# Side-chain replacements in a minibinder against a DUF7669 protein

The target was a DUF7669 domain-containing protein from Bacillales.

Target sequence: MDKKNRTSCRDEMLQVVKQLVKTKGKNEFSAQEVLDEMRSAGTSYKESTIRTHLTSKCCVGTKQHHQTVYDDYARIGHGLYALVHLSDAM

Starting minibinder sequence: MTLEELRRILEGLSPSELERFFREFMKAISLIGEREAEEAEARGDEAGAEEAYRRAMELMQYMYGRLMREAARRAQ

Predicted starting complex, target first:
């Protein structure tokens, strides 16, 4: 049956990032940390999909906002991101 | 504005208002940091670009700490 609901890339990523922030005790993570943790969790999503989600689709704060769909993350430095929603970062 | 004034403002916010405040703060500081870093890069000032990101990160971590502290206080 191909109709069962699968966890979206966005939702898989949020689960991983919430854990990263909690484990680190710091609202800061890199694209590589997200990729490594999603792979460790057994993701079926490709690296390019994961990176596009983190850097564009789910990231606010871009100067043009052309690719942003969700406001999950914000860029805080070169290759560094943070959770935007307080409930996710707690 | 003083740190004590900021504390009183945060203490007066509902849970949903805290969430909205954090979200808008994070978005604004990220945009400002990126803009300042890009302007520095355009003039060849790599140190200035790094400083812009460092200041943005410091502000974000400061506010995160303040809001986590307030959330912990409310849970007691």
């Amino acid at each position: 049956m191909d109709k069962k609901n699968r966890t979206s890339c966005r939702d898989e990523m949020l689960q991983v990032v919430k854990q990263l922030v909690k484990t680190k005790g710091k609202n800061e993570f890199s694209a590589q940390e997200v990729l490594d943790e999603m792979r460790s969790a057994g993701t079926s999503y490709k690296e390019s999909t994961i990176r596009t989600h983190l850097t564009s689709k789910c990231c606010v704060g871009t100067k043009q906002h052309h690719q942003t769909v969700y406001d999950d993350y914000a860029r805080i430095g070169h290759g560094l991101y943070a959770l935007v929603h307080l409930s996710d970062a707690m | 504005m003083t740190l004590e004034e900021l504390r009183r403002i945060l203490e007066g916010l509902s849970p949903s208002e805290l969430e909205r405040f954090f979200r808008e703060f994070m978005k604004a500081i990220s945009l400002i940091g990126e803009r300042e870093a890009e302007e520095a890069e355009a003039r060849g000032d790599e140190a200035g670009a790094e400083e812009a990101y460092r200041r943005a990160m410091e502000l974000m971590q400061y506010m995160y700490g303040r809001l986590m502290r307030e959330a912990a206080r409310r849970a007691q």

All structures and binding outcomes described here were computed, and none was measured.

## Round 1: Tyr53Trp

Introduced into the binder, Tyr53Trp gave an improved predicted affinity. Tyr53, on binder helix 3, had rested only against target Gly77, whereas tryptophan covered the target stretch from Arg75 to His78. The broader indole ring probably buried more of this strand, outweighing a lost contact between binder Met26 and target Val84. The variant became the working design.

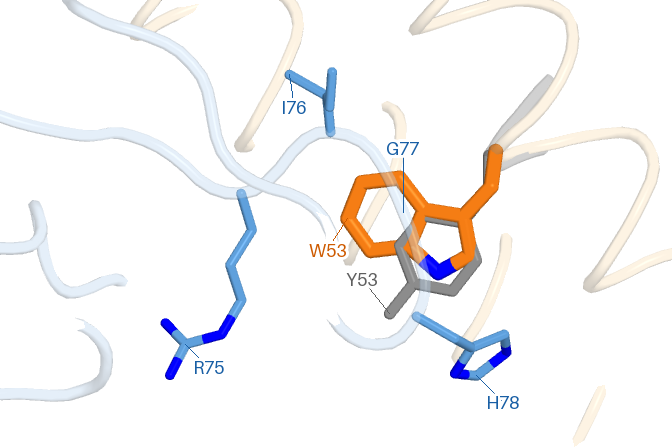
Tyr53Trp beside target Arg75, Ile76, Gly77 and His78, with the old side chain gray, the new one orange and target residues blue. Throughout, dashed lines are the polar contacts of just the one model drawn; only those that persist from model to model count as bonds in the text.

## Round 2: Glu19Arg, Gln61Asn and Leu67Val

For Glu19Arg, Gln61Asn and Leu67Val, the predicted binding verdict was favorable. On helix 2, Arg19 kept contact with target Leu86 but gave up the glutamate's hydrogen bonds to His85 and the backbone of Leu86 and Ser87. On helix 3, the shorter Asn61 lost a hydrogen bond to the backbone of target Asn27, while Val67 still met target Leu86.

These local changes did not explain the gain. It may have come from helix 2, where Met26, Ser30 and Leu31 settled against target Val84, Ala74 and Val60, respectively. All three replacements were carried forward.

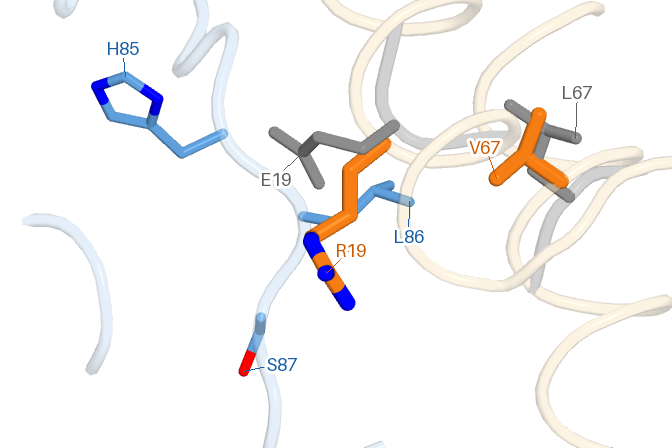
Glu19Arg and Leu67Val with target His85, Leu86 and Ser87.

## Round 3: Met57Arg, Asn61Gln and Tyr64Ser

The verdict on Met57Arg, Asn61Gln and Tyr64Ser was essentially unchanged predicted binding. Along helix 3, Arg57 lay against target Ile76 as methionine had, Gln61 hydrogen-bonded to target Glu28 and the Asn27 backbone, and Ser64 also bonded to Asn27. Helix 2 contacts were reshuffled, with Met26 leaving target Val84. The added hydrogen bonds brought no net benefit, and the working design stayed as it was.

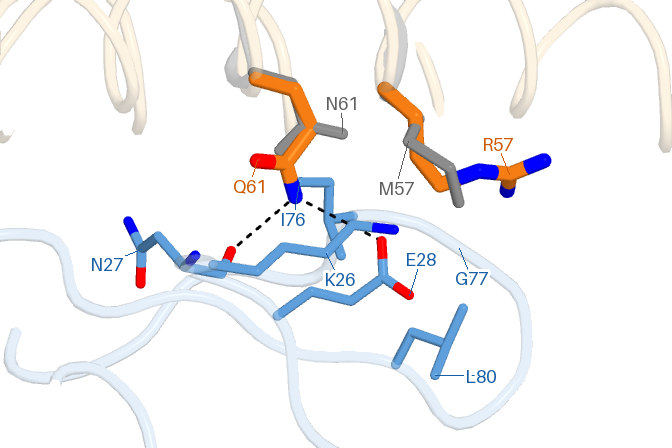
Asn61Gln and Met57Arg near target Lys26, Asn27, Glu28 and Ile76.

## Round 4: Met57Gly

Met57Gly was logged, and predicted affinity for the target was maintained. Removing this helix 3 side chain left only a glancing contact with target Ile76, which suggested that the methionine's packing there had contributed little. The glycine was not kept.

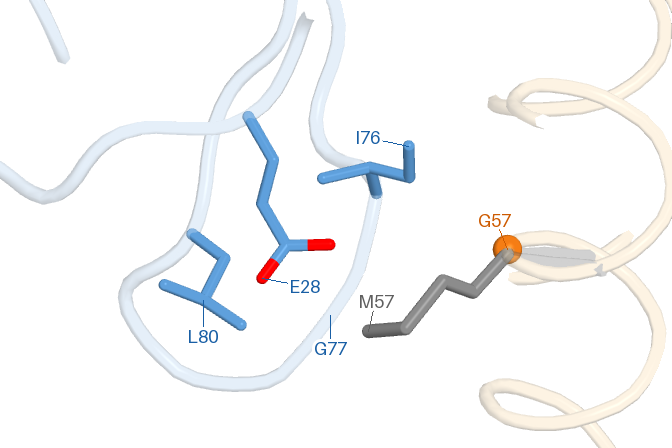
Met57Gly with target Glu28, Ile76, Gly77 and Leu80.

## Round 5: Glu34Trp, Asn61Tyr and Tyr64Asn

Against the working design, Glu34Trp, Asn61Tyr and Tyr64Asn gave weaker modelled binding. Glu34, on helix 2, had touched target Thr62 and formed a salt bridge with Arg75. The uncharged tryptophan met target Gly61 and His65 instead. On helix 3, Tyr61 lay against target Ile76 and Leu80, and Asn64 hydrogen-bonded to target Asn27.

The binder shifted, and its Ser30 lost a hydrogen bond to the Arg75 backbone. Losing both links to that target residue may have outweighed the new contacts. The variant was dropped.

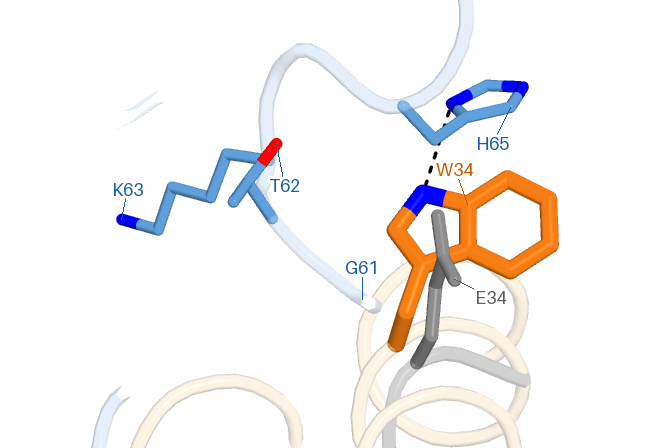
Glu34Trp near target Gly61, Thr62, Lys63 and His65, with the old binder laid onto the new pose.

## Round 6: Leu18Ile, Met26Leu and Ser30Gly

Binding was computed for Leu18Ile, Met26Leu and Ser30Gly, which together hurt it badly. All three sat on helix 2. Ile18 lost a marginal contact with target Leu86, while Leu26 kept target Val84 and added Ala82. Gly30 lost the serine's packing on target Ala74 and its hydrogen bond to the Arg75 backbone. That loss, along with glycine's tendency to loosen helices, was a plausible cause but was not isolated. None was retained.

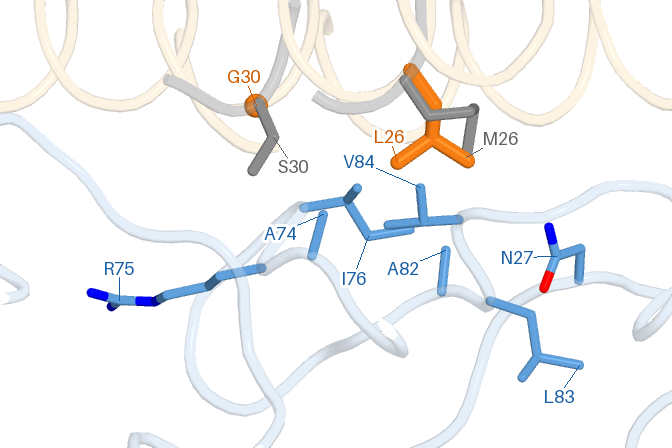
Met26Leu and Ser30Gly with target Ala74, Arg75, Ala82 and Val84.

## Round 7: Met26Arg, Glu34Tyr and Asn61Arg

Introduced together, Met26Arg, Glu34Tyr and Asn61Arg severely compromised predicted affinity. The binder could not be placed reliably, so its new contacts were unknown. Arg26 put a charge where methionine had met hydrophobic target Val84, Tyr34 removed the acid that had paired with target Arg75, and Arg61 lengthened a scarcely engaged side chain. Any of these could have contributed, and all were discarded.

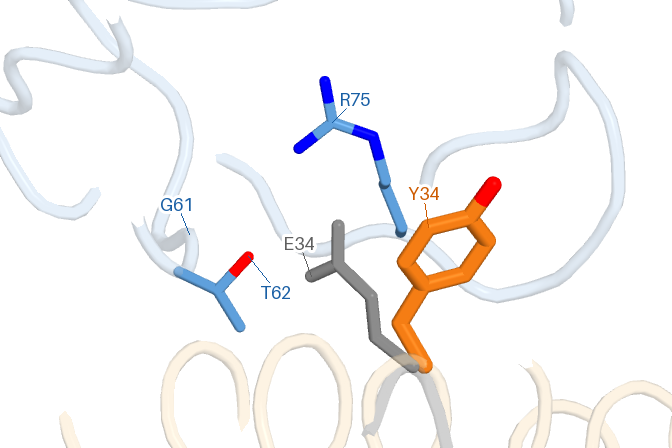
Glu34Tyr near target Gly61, Thr62 and Arg75, with the variant laid onto the earlier design's pose.

## Round 8: Glu38Arg

For Glu38Arg, the computed binding verdict was neutral. Glu38, on helix 2, had only grazed target Thr62, and arginine found no lasting partner. The position seemed too peripheral for a charge reversal to matter, and the working design kept its glutamate.

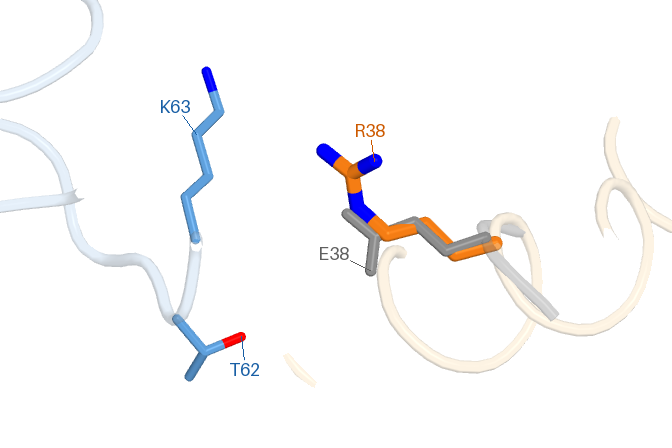
Glu38Arg with target Thr62 and Lys63.

## Round 9: Ser30Gln, Glu34Arg and Trp53Leu

The verdict on Ser30Gln, Glu34Arg and Trp53Leu was greatly reduced predicted binding. No trustworthy arrangement of the complex emerged, but all three original residues had contacted target Arg75. Glutamine may have been too long for the serine's place, Arg34 may have repelled the target arginine, and leucine offered less surface than tryptophan. The set was rejected.

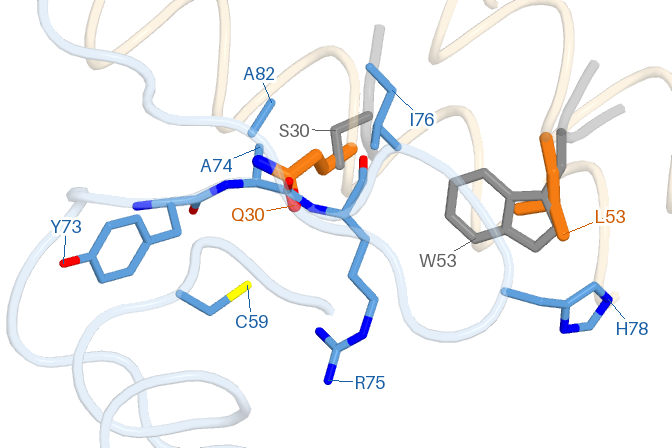
Trp53Leu and Ser30Gln near target Ala74, Arg75, Ile76 and His78, with the variant laid onto the earlier design's pose.

## Round 10: Met26Ala, Met57Arg and Tyr64Ser

Met26Ala, Met57Arg and Tyr64Ser were logged, and predicted affinity for the target improved. The small Ala26 still reached target Val84, Arg57 stayed on target Ile76, and Ser64 made a hydrogen bond to target Asn27 that tyrosine had lacked. Binder Lys27, Met60 and Asn61 gained contacts with target Val84, Ala82 and Glu28, respectively, while binder Arg19 left target Leu86.

Arg57 and Ser64 had also appeared in the neutral round 3, so the difference lay in having Ala26, keeping Asn61, or both. Less bulk at position 26 may have let the helices sit closer to the target. All three replacements entered the working design.

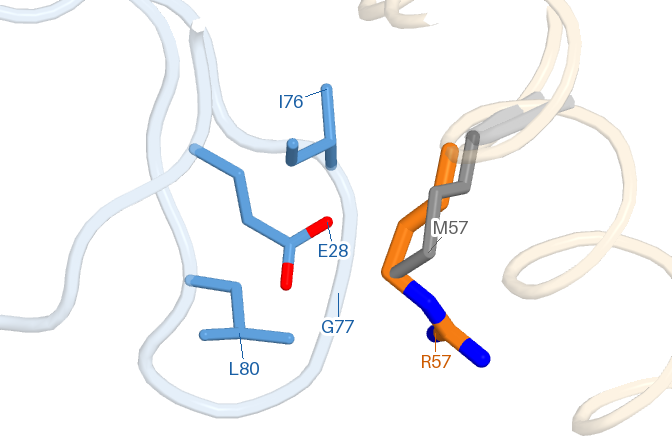
Met57Arg with target Glu28, Ile76, Gly77 and Leu80.

## Round 11: Arg57Tyr

Compared with the working design, Arg57Tyr was equivalent in modelled binding. Tyrosine kept the contact with target Ile76, extended to Leu80 and hydrogen-bonded to Lys26 and Glu28, while binder Asn61 lost its own bond to Glu28. As with glycine in round 4, the side chain at this helix 3 position appeared to matter little. Arg57 stayed.

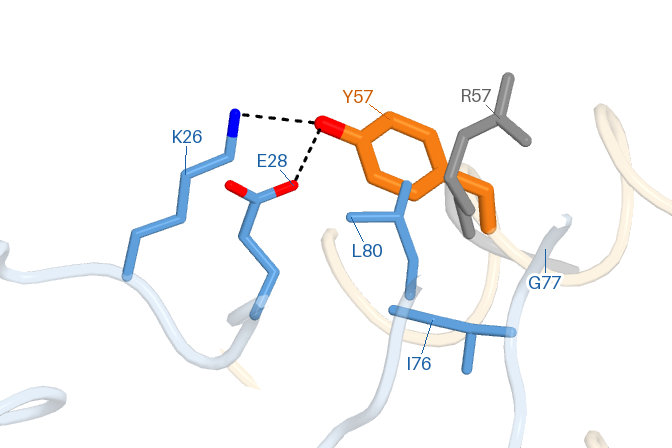
Arg57Tyr among target Lys26, Glu28, Ile76 and Leu80.

## Round 12: Phe22Met, Met68Leu and Ala75Glu

Binding was modelled for Phe22Met, Met68Leu and Ala75Glu, which together hurt it. On helix 2, Met22 kept target Leu86 but lost Val84. On helix 3, Leu68 held target Leu86 and Met90 but exchanged Gly25 and Lys26 for Val21. Binder position 75 had no stable contact before or after. Binder Arg23 also left target Val84, so thinner packing there or on the target's Gly25 loop may have been responsible. Nothing was carried forward.

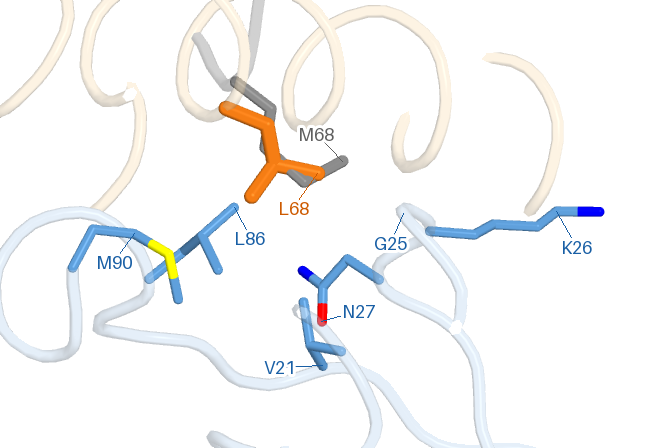
Met68Leu with target Val21, Gly25, Lys26, Leu86 and Met90.

## Round 13: Ser30Asp, Arg57Met and Ser64Asn

Placed in the binder, Ser30Asp, Arg57Met and Ser64Asn left predicted affinity heavily compromised. Asp30 moved from target Ala74 and Arg75 to Val60 and Gly61, and the binder shifted, taking its Lys27 and Leu31 off Val60. Met57 spread along target Arg75 to Gly77, and Asn64 still bonded to target Asn27. Aspartate seemed the likeliest cause, since it adds charge and cannot donate a hydrogen bond as serine does. The variant was set aside.

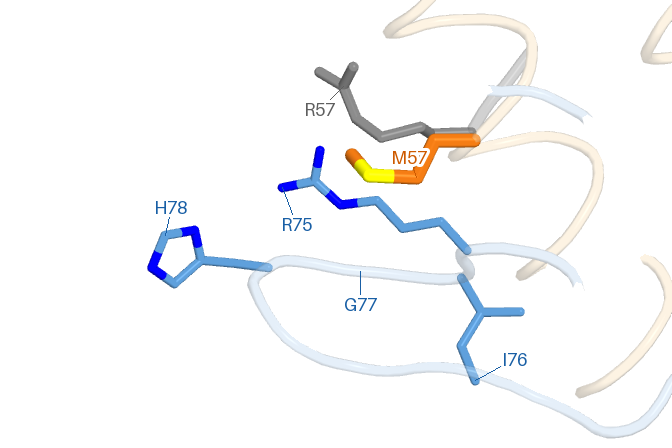
Arg57Met beside target Arg75, Ile76, Gly77 and His78, with the old binder laid onto the new pose.

## Round 14: Phe22Tyr, Arg23Leu and Asn61Val

For Phe22Tyr, Arg23Leu and Asn61Val, the predicted verdict was strongly unfavorable. Tyr22 preserved the ring's packing and added hydrogen bonds to target Asn27 and the Leu83 backbone. Its helix 2 neighbor Leu23 touched target Asp71 and Val84 but lost the arginine's hydrogen bond to His85 and salt bridge with Asp88. Val61 traded a hydrogen bond to target Glu28 for contact with Lys26. The lost polar pairings may have caused the drop, although a cost of burying the tyrosine hydroxyl could not be excluded. None was kept.

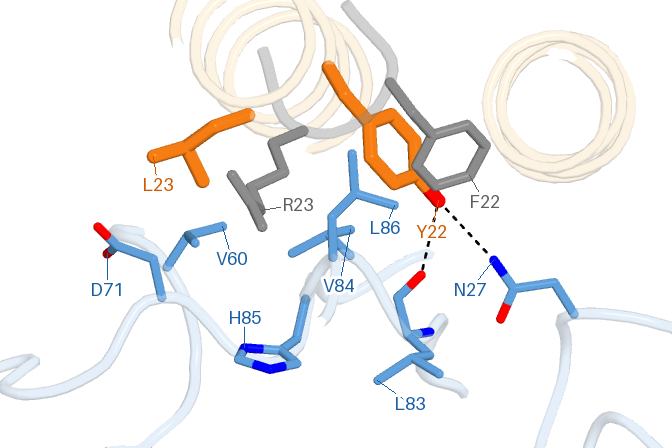
Phe22Tyr and Arg23Leu with target Asn27, Asp71, Leu83, Val84 and His85.

## Round 15: Arg19Ala, Ser30Trp and Asn61Tyr

The verdict on Arg19Ala, Ser30Trp and Asn61Tyr was sharply reduced computed binding. The complex was too uncertain for contacts to be read. Arg19 had made only a backbone hydrogen bond with target Ser87, and Asn61 had bonded to target Glu28. Ser30 had sat close against the target strand, where tryptophan probably could not fit. The working design was unchanged.

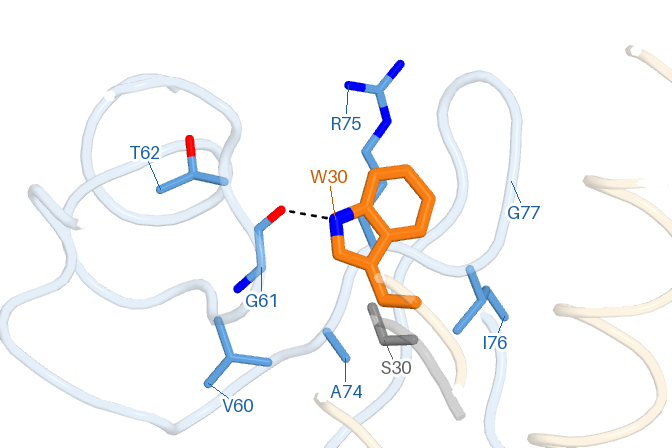
Ser30Trp with target Val60, Gly61, Ala74 and Arg75.

## Round 16: Glu34Trp, Val67Phe and Met68Gln

Glu34Trp, Val67Phe and Met68Gln were logged, and expected affinity worsened greatly. Trp34 added target Lys63 and Arg75 to the existing Thr62 contact, but nearby binder Leu31 came off target Val60 and Gly61. Phe67 stayed on target Leu86. The polar Gln68 lost all of the methionine's packing on target Gly25, Lys26, Leu86 and Met90. Lost hydrophobic contact on both helices was a reasonable explanation, and the variant was dropped.

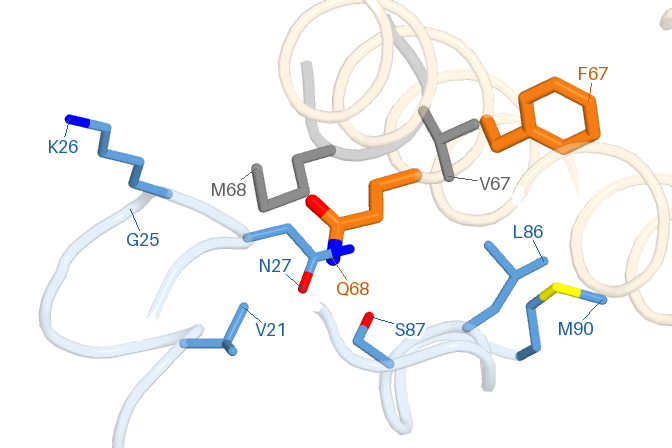
Met68Gln and Val67Phe near target Gly25, Lys26, Leu86 and Met90.

## Round 17: Phe22Leu, Lys27Val and Trp53Asn

Against the working design, Phe22Leu, Lys27Val and Trp53Asn gave roughly equivalent predicted binding. Leu22 lost target Val84, and Val27 lost target Val60 and the salt bridge with Asp71. Asn53 covered less of the target strand, keeping Gly77 and hydrogen-bonding to His78. That bond and a new salt bridge from binder Arg57 to target Glu28 may have compensated, though Arg57 also approached the like-charged target Lys26. The contacts did not fully explain this tolerance. The replacements were not adopted.

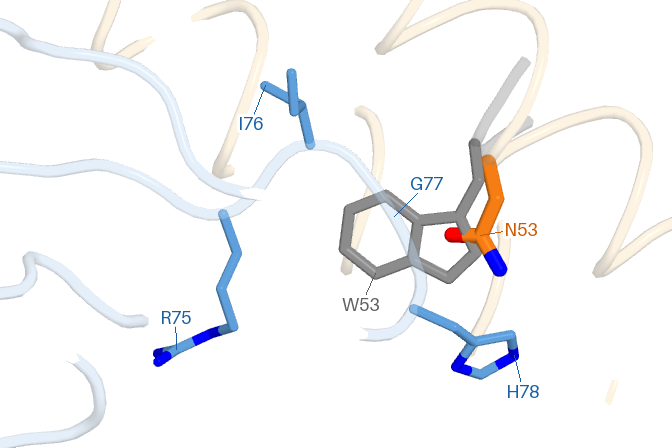
Trp53Asn beside target Arg75, Ile76, Gly77 and His78.

## The final design

The best design of the series was the one from round 10, which was predicted to bind far better than the start. It carried Glu19Arg, Met26Ala, Tyr53Trp, Met57Arg, Gln61Asn, Tyr64Ser and Leu67Val.

Final sequence: MTLEELRRILEGLSPSELRRFFREFAKAISLIGEREAEEAEARGDEAGAEEAWRRARELMNYMSGRVMREAARRAQ

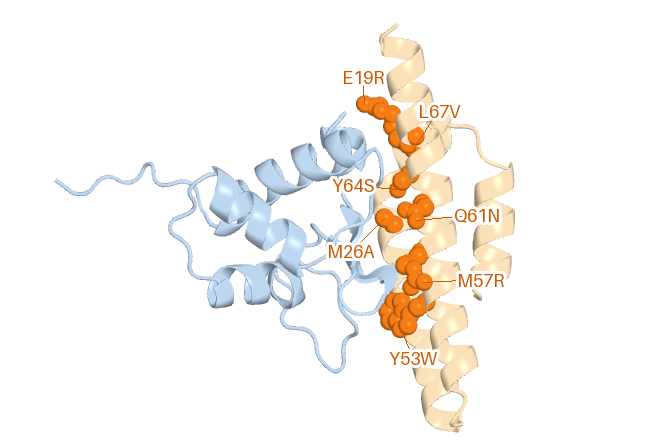
The whole final complex, with the target pale blue, the binder pale orange and side chains that differ from the start as orange spheres.

## What the predictions favored

Along the target strand from Ala74 to Gly77, the predictions favored a small hydrogen-bonding serine at binder position 30 and a broad ring at 53. Every variant that replaced Ser30 fared far worse, although each carried other replacements too. Trp53 gave the only gain traceable to a single replacement, yet asparagine was tolerated there in one combination.

Around target Val84, Leu86 and Met90, the favored binder surface was hydrophobic: Phe22, a small Ala26, Val67 and a long, flexible Met68. Polar partners flanked it, with binder Arg23 meeting target His85 and Asp88, and the short binder residues Asn61 and Ser64 bonding to target Glu28 and Asn27. These preferences all rested on grouped replacements. Binder positions 38 and 57 tolerated very different side chains when changed alone, and the Lys27 salt bridge was dispensable in one combination.

With the same caution about grouped replacements, the predictions argued against glycine, charge or bulk at binder position 30, aromatic or positive residues in place of Glu34, a charge at 26, leucine in place of Arg23, and branched or polar substitutes for Met68. Extra contacts alone did not ensure better predicted binding, and both variants that settled into a shifted pose fared worse.